Antibody variants against a YlxR domain-containing protein

The target is a YlxR domain-containing protein from Actinomycetes: MSGRTHARVCPERTCVGCRERAAKSDLLRIVVIEGECVPDDRGTLPGRGAYVHPALVCFDLAVRRRAFPRAFRAQGPLDTAAARRYVEQAAP

The starting binder is an antibody Fv with a heavy and a light chain: VH: QVQLVQSGAEVKKPGASVKVSCKAFGYTFTEYFIHWVRQAPGQGLEWVGWISPNLGNTNYAQKFQGRVTMTRDTSISTAYMELSRLRSDDTAVYYCARFSSSDSDDHIWGQGTMVTVSS VL: DIQMTQSPSSVSASVGDRVTIACRASESIDNYLNWYQQRPGKAPQLLIYAASNLASGVPSRFSGSGSGTDFTLTINSLQPEDFATYYCQQGYSSPATFGGGTKLEIK

Folding the sequences together gives this model.
């Protein structure tokens, strides 16, 4: 991008599993609703989001690193089963 | 018997749209994504996108953004793929499939739907 | 997107031969690699998942190996029913992507 055209902003986020930065569009947003981690593919659900590559290796690493409780300041355990099934099926 | 049954062959003119259906039998439709994959005559497999029947959300290959719409009706366990503004290079067999990446050994494919686009 | 490159694009072989097909990913996919067999006029069928695990009902003459970026499908002692097209597919991240295919033809 020289100075002759307007550069497009490419938002990036850090994958909470592998801790690498990626384009936001390459990551799955996770939110918490009533103690459950919910996949928010369209980015429309309210609340703080955590971002993870839609790959089981990154999702499972995020769970092992307790990234979701930390990101959401959770007071108790979080149910990750539905989000995990989502990731598993999105990249079979 | 777990199976996916697709609608019949379609012949379309350039510029038209086509909507292919994929009805699921023998399993809980909302528990598995439905993927759509196409294959032009004599060519390889090309992923089109997926839909989550539970949530209704979708993910499309960049090539098809703006031309493809995937939907479902959970009351009849049926997924749909609609492709608009058809052109001759959209001629292909369109498959729906239920995949798994874990330890499942049952990937289920529909029988395929031939879509022919010709003037 | 993760690109999958298969080689060779075609191979001619005889019944009883040993054939090896290669698949390379543009970035590491760990072991999230599937192999499919497609006979003419039929839908693809899963042969191997997670790089090396045989799908149910697949004969032991098929084997898969590799991890990271380089993967191999091997068919020992080819049978007449093995003449088909073979595809690799990564299941590491969405979107799923396929190799270009390898057509195995009778010599």
């Amino acid at each position: 991008m020289s100075g002759r055209t307007h550069a497009r902003v490419c938002p990036e986020r850090t994958c909470v599993g592998c801790r690498e930065r990626a384009a936001k569009s390459d990551l799955l947003r996770i939110v918490v609703i009533e103690g459950e981690c919910v996949p928010d593919d369209r980015g429309t659900l309210p609340g703080r989001g955590a971002y993870v590559h839609p790959a089981l290796v990154c999702f499972d690493l995020a769970v092992r690193r307790r990234a979701f409780p930390r990101a959401f300041r959770a007071q108790g355990p979080l149910d990750t089963a539905a989000a995990r099934r989502y990731v598993e099926q999105a990249a079979p | 018997q777990v199976q996916l049954v697709q609608s019949g062959a379609e012949v379309k003119k350039p510029g038209a749209s086509v909507k292919v259906s994929c009805k699921a039998f023998g399993y809980t439709f909302t528990e598995y994504f439905i993927h759509w994959v196409r294959q032009a005559p004599g060519q390889g497999l090309e992923w089109v996108g997926w839909i989550s029947p539970n949530l209704g959300n979708t993910n499309y290959a960049q090539k098809f953004q703006g031309r493809v719409t995937m939907t479902r009706d959970t009351s009849i366990s049926t997924a749909y793929m609609e492709l608009s503004r058809l052109r001759s290079d959209d001629t292909a067999v369109y498959y729906c499939a239920r995949f798994s990446s874990s330890d499942s050994d049952d990937h289920i494919w529909g029988q395929g739907t031939m879509v022919t686009v010709s003037s | 997107d993760i690109q999958m490159t298969q080689s060779p694009s075609s191979v001619s072989a005889s019944v009883g031969d040993r054939v090896t097909i290669a698949c390379r990913a543009s970035e590491s996919i760990d072991n999230y690699l599937n192999w499919y067999q497609q006979r003419p006029g039929k839908a693809p069928q899963l042969l191997i998942y997670a790089a090396s695990n045989l799908a149910s009902g697949v004969p032991s003459r098929f084997s898969g190996s590799g991890s990271g970026t380089d993967f191999t499908l091997t068919i020992n002692s080819l049978q007449p029913e093995d003449f088909a097209t073979y595809y690799c597919q990564q299941g590491y991240s969405s979107p799923a992507t396929f190799g270009g295919g390898t057509k195995l033809e009778i010599k």

Numbering runs sequentially along each chain, and residues without a chain label belong to the target. All structures are modeled, and all binding outcomes are predicted from them rather than measured.

The site centers on the target's last helix and short tail. Heavy F33 and heavy W50 lie against Y86 and A90, while heavy E31, heavy F33 and heavy H35 hydrogen-bond to Q89. The terminal P92 sits among heavy H35, heavy F99, heavy S101 and light N34. On the flanks, heavy N57 reaches the loop residue D41, and light Y32 and light Y92 meet L56 and V57 in another helix. Each step edits the template, meaning the best design so far.

Step 1 combines heavy W50->H, light Y32->M, light G91->W and light Y92->D, which likely makes the binder looser than the template. Aromatic contacts with Y86, A90, L56 and V57 are altered together, and a large ring replaces a glycine beside the tail. The variant cannot be placed reliably on the target, and no single edit can be blamed.

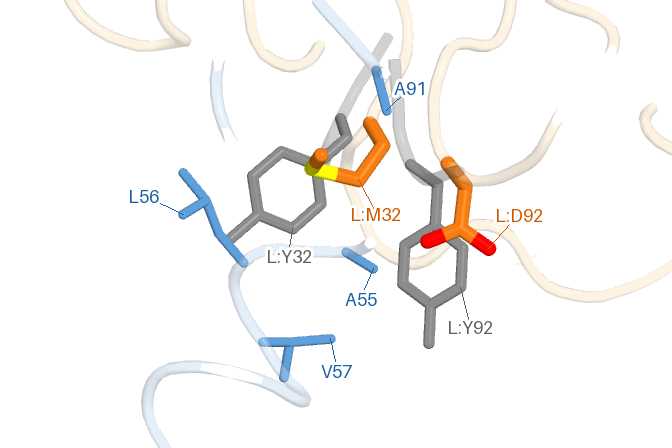
Light Y92->D and light Y32->M are laid onto the template's pose near A55, L56, V57 and A91, with old side chains gray, new ones orange and target residues blue. Here and below, any dashes link polar atoms that lie close in one sampled model; the text goes by what most predictions agree on, which may be fewer bonds.

Step 2, heavy F99->L, yields a binder predicted to grip more firmly than the template. This CDR-H3 position rests against P92 both before and after, and light Y32 gains a hydrogen bond to the backbone of V57. Leucine may preserve the nonpolar contact with proline while letting the interface settle differently. The edit carries forward.

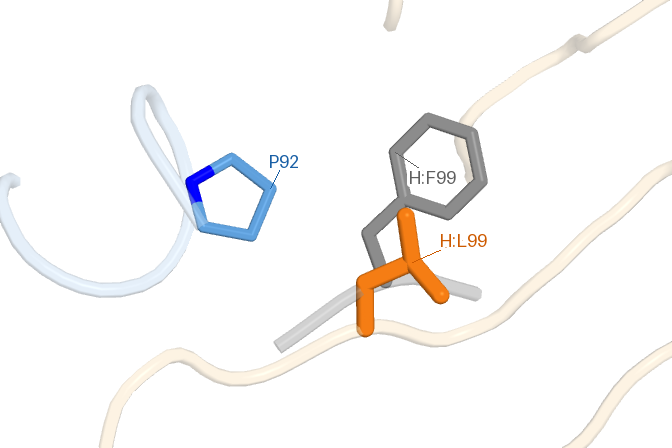
Heavy F99->L is shown beside P92.

Step 3 puts light G91->D in the binder: likely a far poorer binder than the template. The CDR-L3 glycine only grazes A91 and P92, and the aspartate variant has no dependable placement. A plausible cost is burying a negative charge beside these nonpolar side chains.

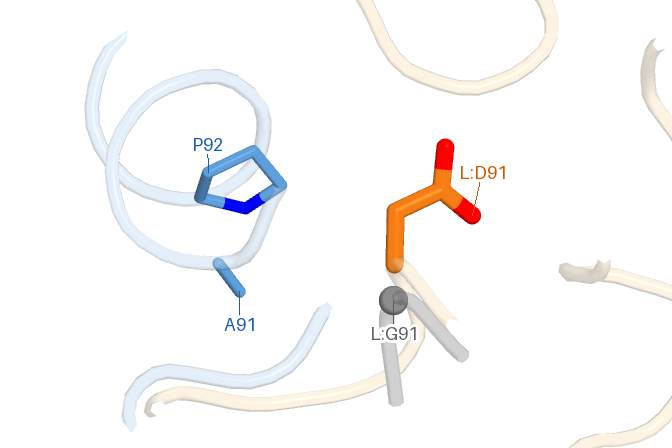
Light G91->D is shown with A91 and P92.

In step 4, the heavy S101->F variant shows much poorer predicted binding than the template. The small CDR-H3 serine sits against P92. A phenyl ring may crowd the tail there, although the modeled complex is too uncertain to confirm it.

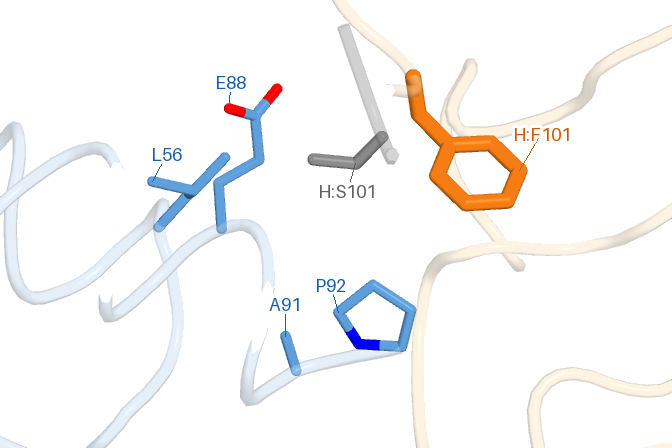
Heavy S101->F is shown among L56, E88, A91 and P92.

Step 5 brings heavy S101->R, heavy D103->G, light D30->T and light G91->T, likely making the binder far looser than the template. Beforehand, heavy D103 has no stable contact and light D30 merely brushes V57. The other edits enlarge residues beside P92, which makes them suspects after steps 3 and 4, but the new contacts are unresolved.

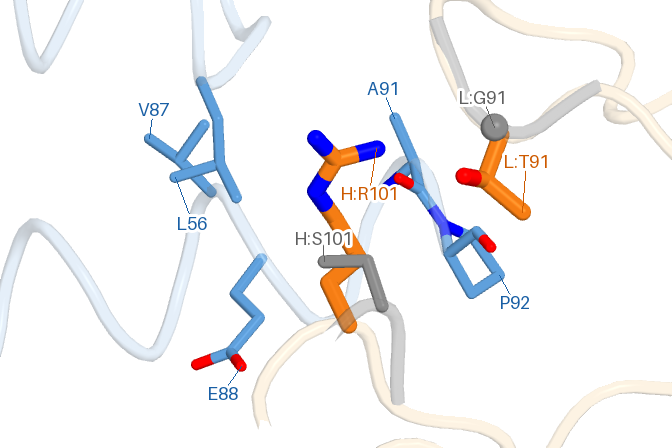
Heavy S101->R and light G91->T are laid onto the template's pose near L56, E88, A91 and P92.

Step 6, with heavy N57->F, heavy L99->F, heavy S102->R and light D30->Y, yields a binder expected to grip far less firmly than the template. Phenylalanine's side chain cannot reproduce the hydrogen bonds from heavy N57 to D41 and Y86. The set also reverses step 2, replaces a serine bonded to E88 and adds bulk near V57. No clear binding arrangement emerges, and these effects cannot be separated.

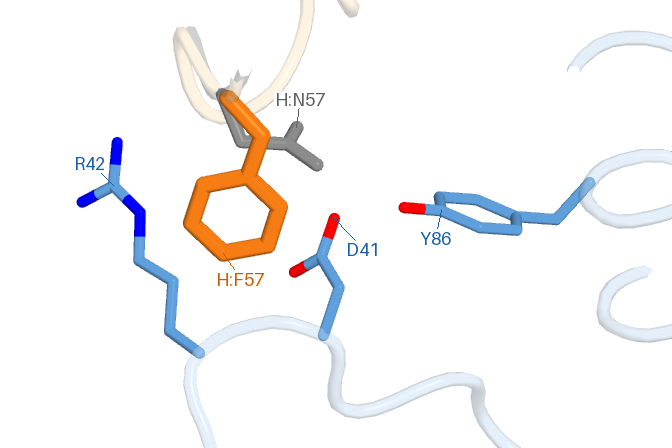
Heavy N57->F is laid onto the template's pose near D41, R42 and Y86.

Step 7 introduces light G91->Y: likely a poorer binder than the template. Where the ring would sit is uncertain, but the glycine's spot beside A91 and P92 may offer little room. The loss is milder than with aspartate, suggesting that chemistry matters here as well as size.

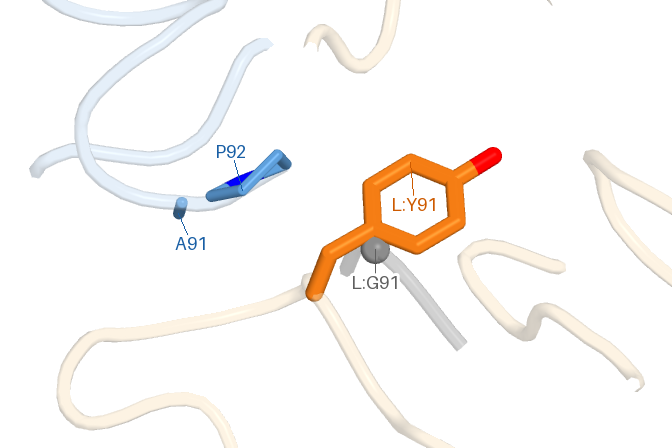
Light G91->Y is shown with A91 and P92.

In step 8, the heavy W50->P variant shows far poorer computed binding than the template. The tryptophan at the start of CDR-H2 covers A90. Proline lacks that broad surface and may also distort the local backbone, though the variant gives no trustworthy complex to inspect.

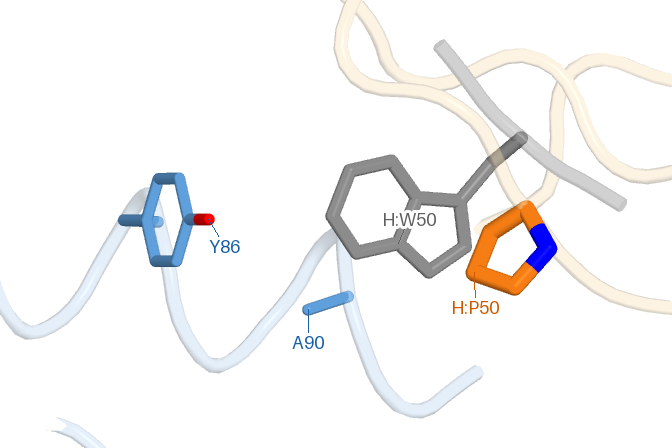
Heavy W50->P is shown with Y86 and A90.

Step 9, heavy F33->Q, likely makes the binder much looser than the template. This CDR-H1 phenylalanine spans Y86, Q89 and A90 and makes a backbone hydrogen bond to Q89. The new contacts are unclear, but a flexible, polar glutamine is probably a poor substitute for a flat ring against the helix.

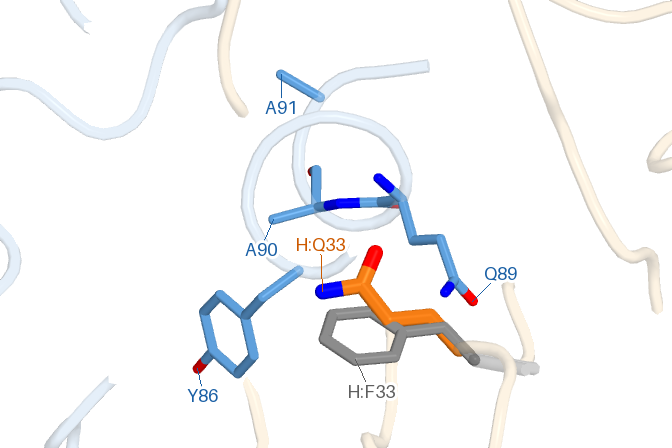
Heavy F33->Q is laid onto the template's pose near Y86, Q89, A90 and A91.

Step 10, heavy S102->H, yields a binder predicted to grip about as firmly as the template. The serine's hydrogen bond to E88 gives way to a glancing touch from histidine, so that bond appears to contribute little. The template keeps its serine.

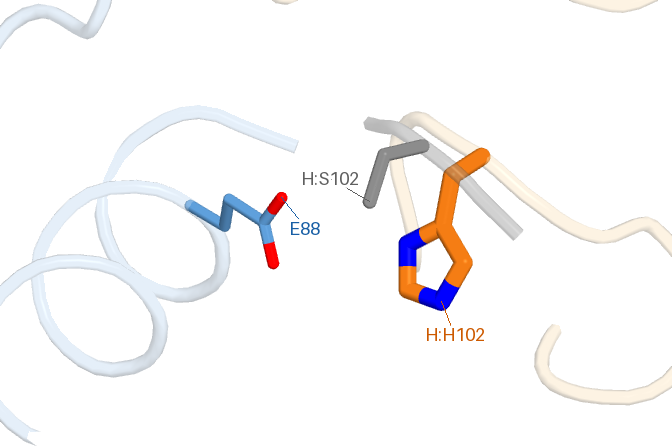
Heavy S102->H is shown beside E88.

Step 11 combines heavy F33->S, heavy H35->W, light Y32->W and light G91->Y: likely a far poorer binder than the template. The set removes the ring lying on the helix, replaces the histidine bonded to the Q89 backbone, and adds bulk near V57 and P92. Any of these could matter, and the variant's position on the target is unresolved.

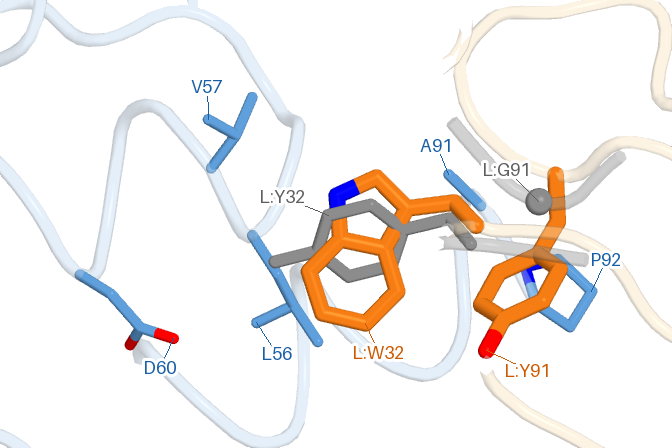
Light Y32->W and light G91->Y are laid onto the template's pose near L56, V57, D60, A91 and P92.

In step 12, the heavy F33->Y variant shows much poorer predicted binding than the template. Tyrosine adds only a hydroxyl to the ring that meets Y86, Q89 and A90, yet the complex is no longer modeled reliably. Together with step 9, this suggests a snug, nonpolar space where being aromatic is not enough.

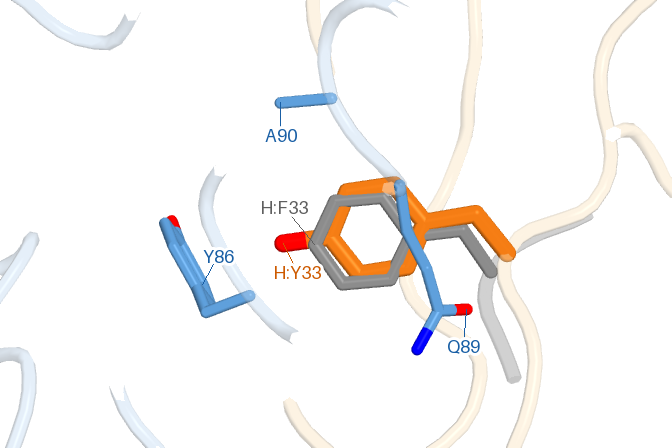
Heavy F33->Y is shown with Y86, Q89 and A90.

Step 13, heavy N57->R, likely makes the binder looser than the template. The CDR-H2 asparagine hydrogen-bonds to D41 and Y86. Arginine could in principle pair with the acidic D41, but no dependable arrangement shows it doing so. Its bulky end group may fit these surroundings poorly despite the complementary charge.

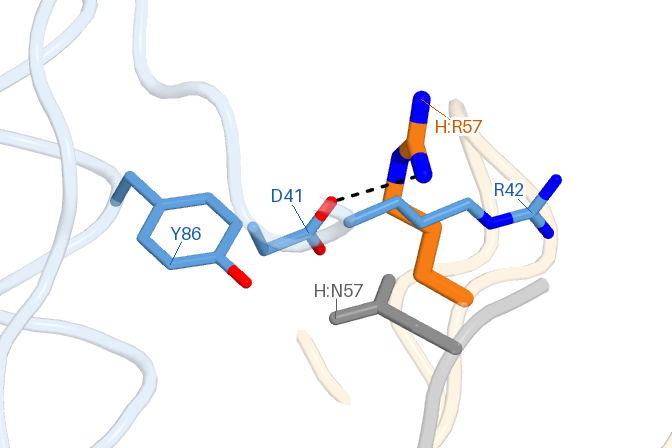
Heavy N57->R is shown with D41, R42 and Y86.

Step 14, with heavy N57->T, heavy S100->V, heavy S102->A and heavy D103->S, yields a binder expected to grip more firmly than the template. Heavy T57 keeps a hydrogen bond to D41, gives up the one to Y86 and now leans on R42. Heavy V100 rests against E88, which the serine only skimmed. Heavy A102 loses the bond to E88, and heavy position 103 still has no stable contact.

Meanwhile, the unedited heavy S101 settles against E88 and forms a backbone-to-backbone hydrogen bond with it. A closer fit of CDR-H3 to the helix may explain the gain, though no edit can be credited alone. All four carry forward.

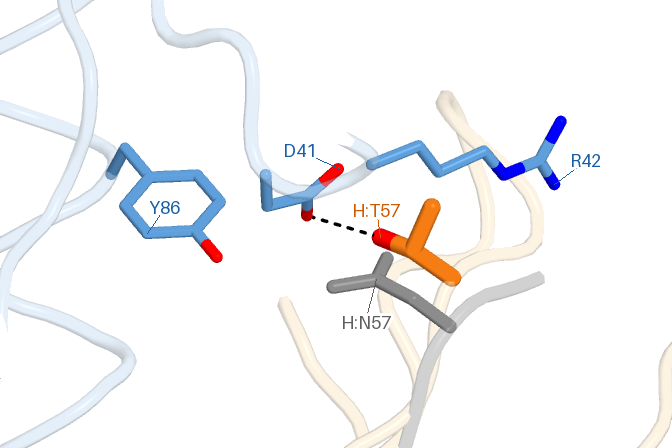
Heavy N57->T is shown with D41, R42 and Y86.

Step 15 introduces heavy E31->Y, heavy T57->K, heavy V100->N and light S94->Y: likely on par with the template. Light Y94 hydrogen-bonds to the backbones of P54 and A90 and lies against P54 and P92, where serine made only faint contact with A90 and A91. Heavy K57 still touches D41 but bonds to the S25 backbone instead, and heavy N100 stays against E88. Heavy Y31 keeps the backbone bond to Q89 and loses the template's bond to R85.

Among the shifts elsewhere, heavy L99 and heavy S101 both let go of P92. Gains and losses seem to cancel, and the template is retained.

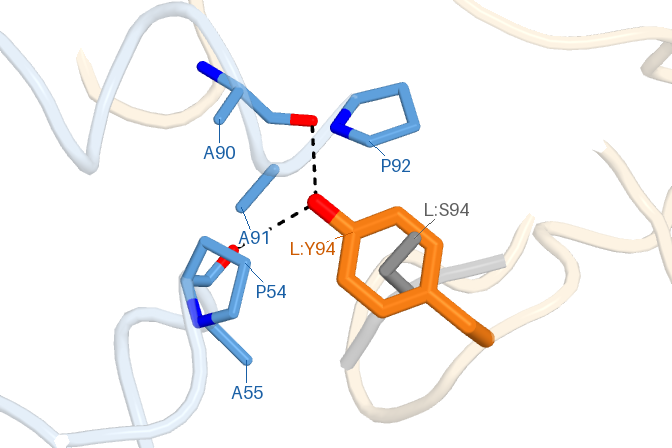
Light S94->Y is shown near P54, A90, A91 and P92, with the template laid onto the new pose.

In step 16, the heavy V100->F variant shows poorer computed binding than the template. Valine rests on E88, whereas phenylalanine also reaches R85 and Q89, and light A96 gains contact with P92. These added contacts do not explain the loss. The valine stays.

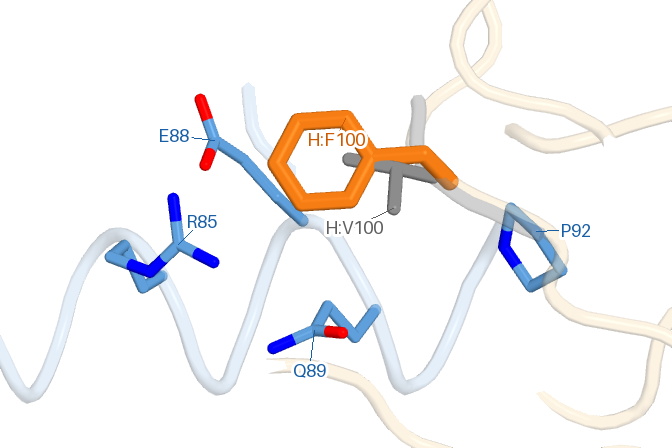
Heavy V100->F is shown with R85, E88, Q89 and P92.

Step 17, heavy L55->S, likely makes the binder far tighter than the template. The CDR-H2 leucine lies against Y86 and makes a backbone hydrogen bond to R42. Serine keeps that bond, sits against R42 in place of Y86, and adds a hydrogen bond to D41. A small hydroxyl side chain probably suits this charged loop better than a greasy one. Elsewhere, heavy V100 gains contact with Q89, while heavy E31 loses its bond to R85 and heavy T57 leaves R42. The edit carries forward.

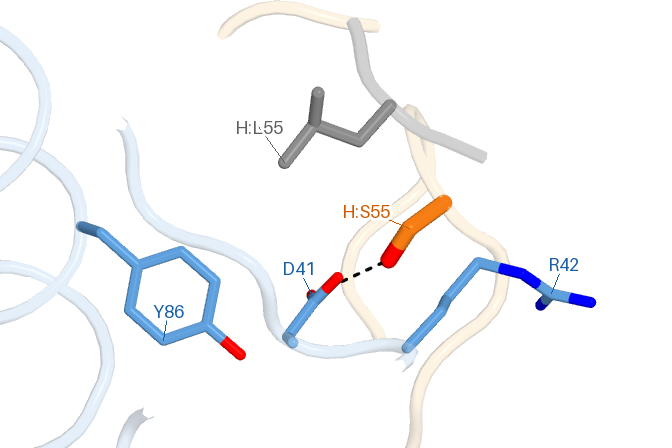
Heavy L55->S is shown with D41, R42 and Y86.

Step 18, with heavy Y32->G, heavy S52->T, heavy D106->T and light Y32->S, yields a binder predicted to grip far less firmly than the template. Heavy Y32 normally covers Q89, and light Y32 covers L56 and V57, while heavy S52 hardly reaches D41 and heavy D106 has no stable contact. Losing both rings is a plausible cause, but the edits are not isolated and the new complex is uncertain.

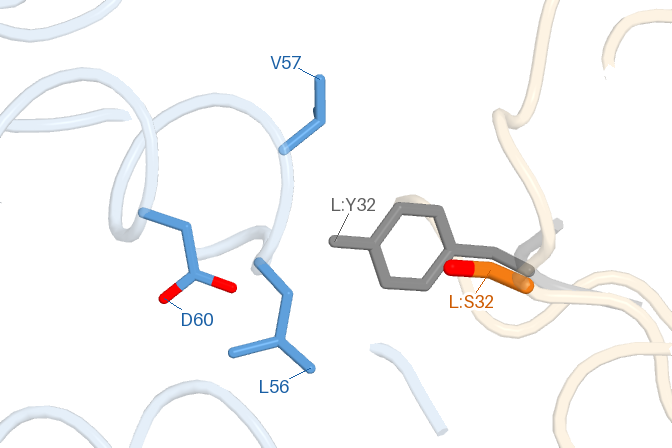
Light Y32->S is laid onto the template's pose near L56, V57 and D60.

The best design overall comes from step 17 and is predicted to bind far better than the start, with a confidently modeled interface. Its heavy chain carries L55->S, N57->T, F99->L, S100->V, S102->A and D103->S, and its light chain is unchanged.

Its sequence is: VH: QVQLVQSGAEVKKPGASVKVSCKAFGYTFTEYFIHWVRQAPGQGLEWVGWISPNSGTTNYAQKFQGRVTMTRDTSISTAYMELSRLRSDDTAVYYCARLVSASSDDHIWGQGTMVTVSS VL: DIQMTQSPSSVSASVGDRVTIACRASESIDNYLNWYQQRPGKAPQLLIYAASNLASGVPSRFSGSGSGTDFTLTINSLQPEDFATYYCQQGYSSPATFGGGTKLEIK

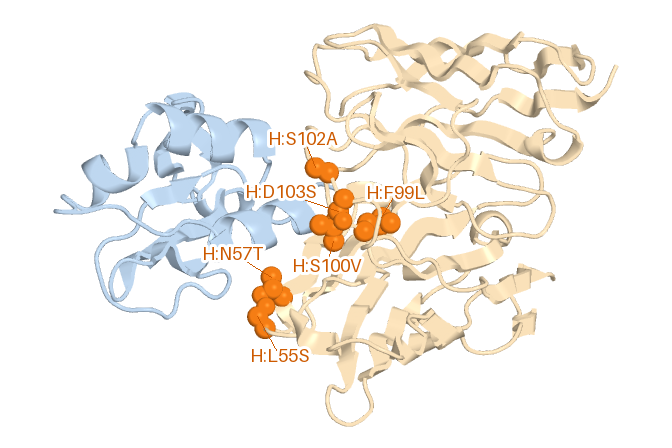
The whole final complex shows the target in pale blue and the binder in pale orange, with side chains that differ from the start as orange spheres.

The predictions favor a binder that holds the target's last helix with rings, namely phenylalanine at heavy 33 across Y86, Q89 and A90, and tryptophan at heavy 50 on A90. Tyrosines at heavy 32, light 32 and light 92 cover Q89, L56 and V57, although their individual worth is untested. Around P92, the favored arrangement has leucine at heavy 99, serine at heavy 101 and glycine at light 91, with heavy H35 and light N34 hydrogen-bonding to the target's backbone.

At the D41 and R42 loop, the predictions favor small hydroxyl side chains, most clearly serine at heavy 55. Threonine at heavy 57 is supported only as part of a group, as is valine at heavy 100 against the helix, and heavy 102 appears tolerant. The changes to avoid are polar groups at heavy 33, proline at heavy 50, arginine at heavy 57, large rings at heavy 100 or heavy 101, and negative charge or bulk at light 91.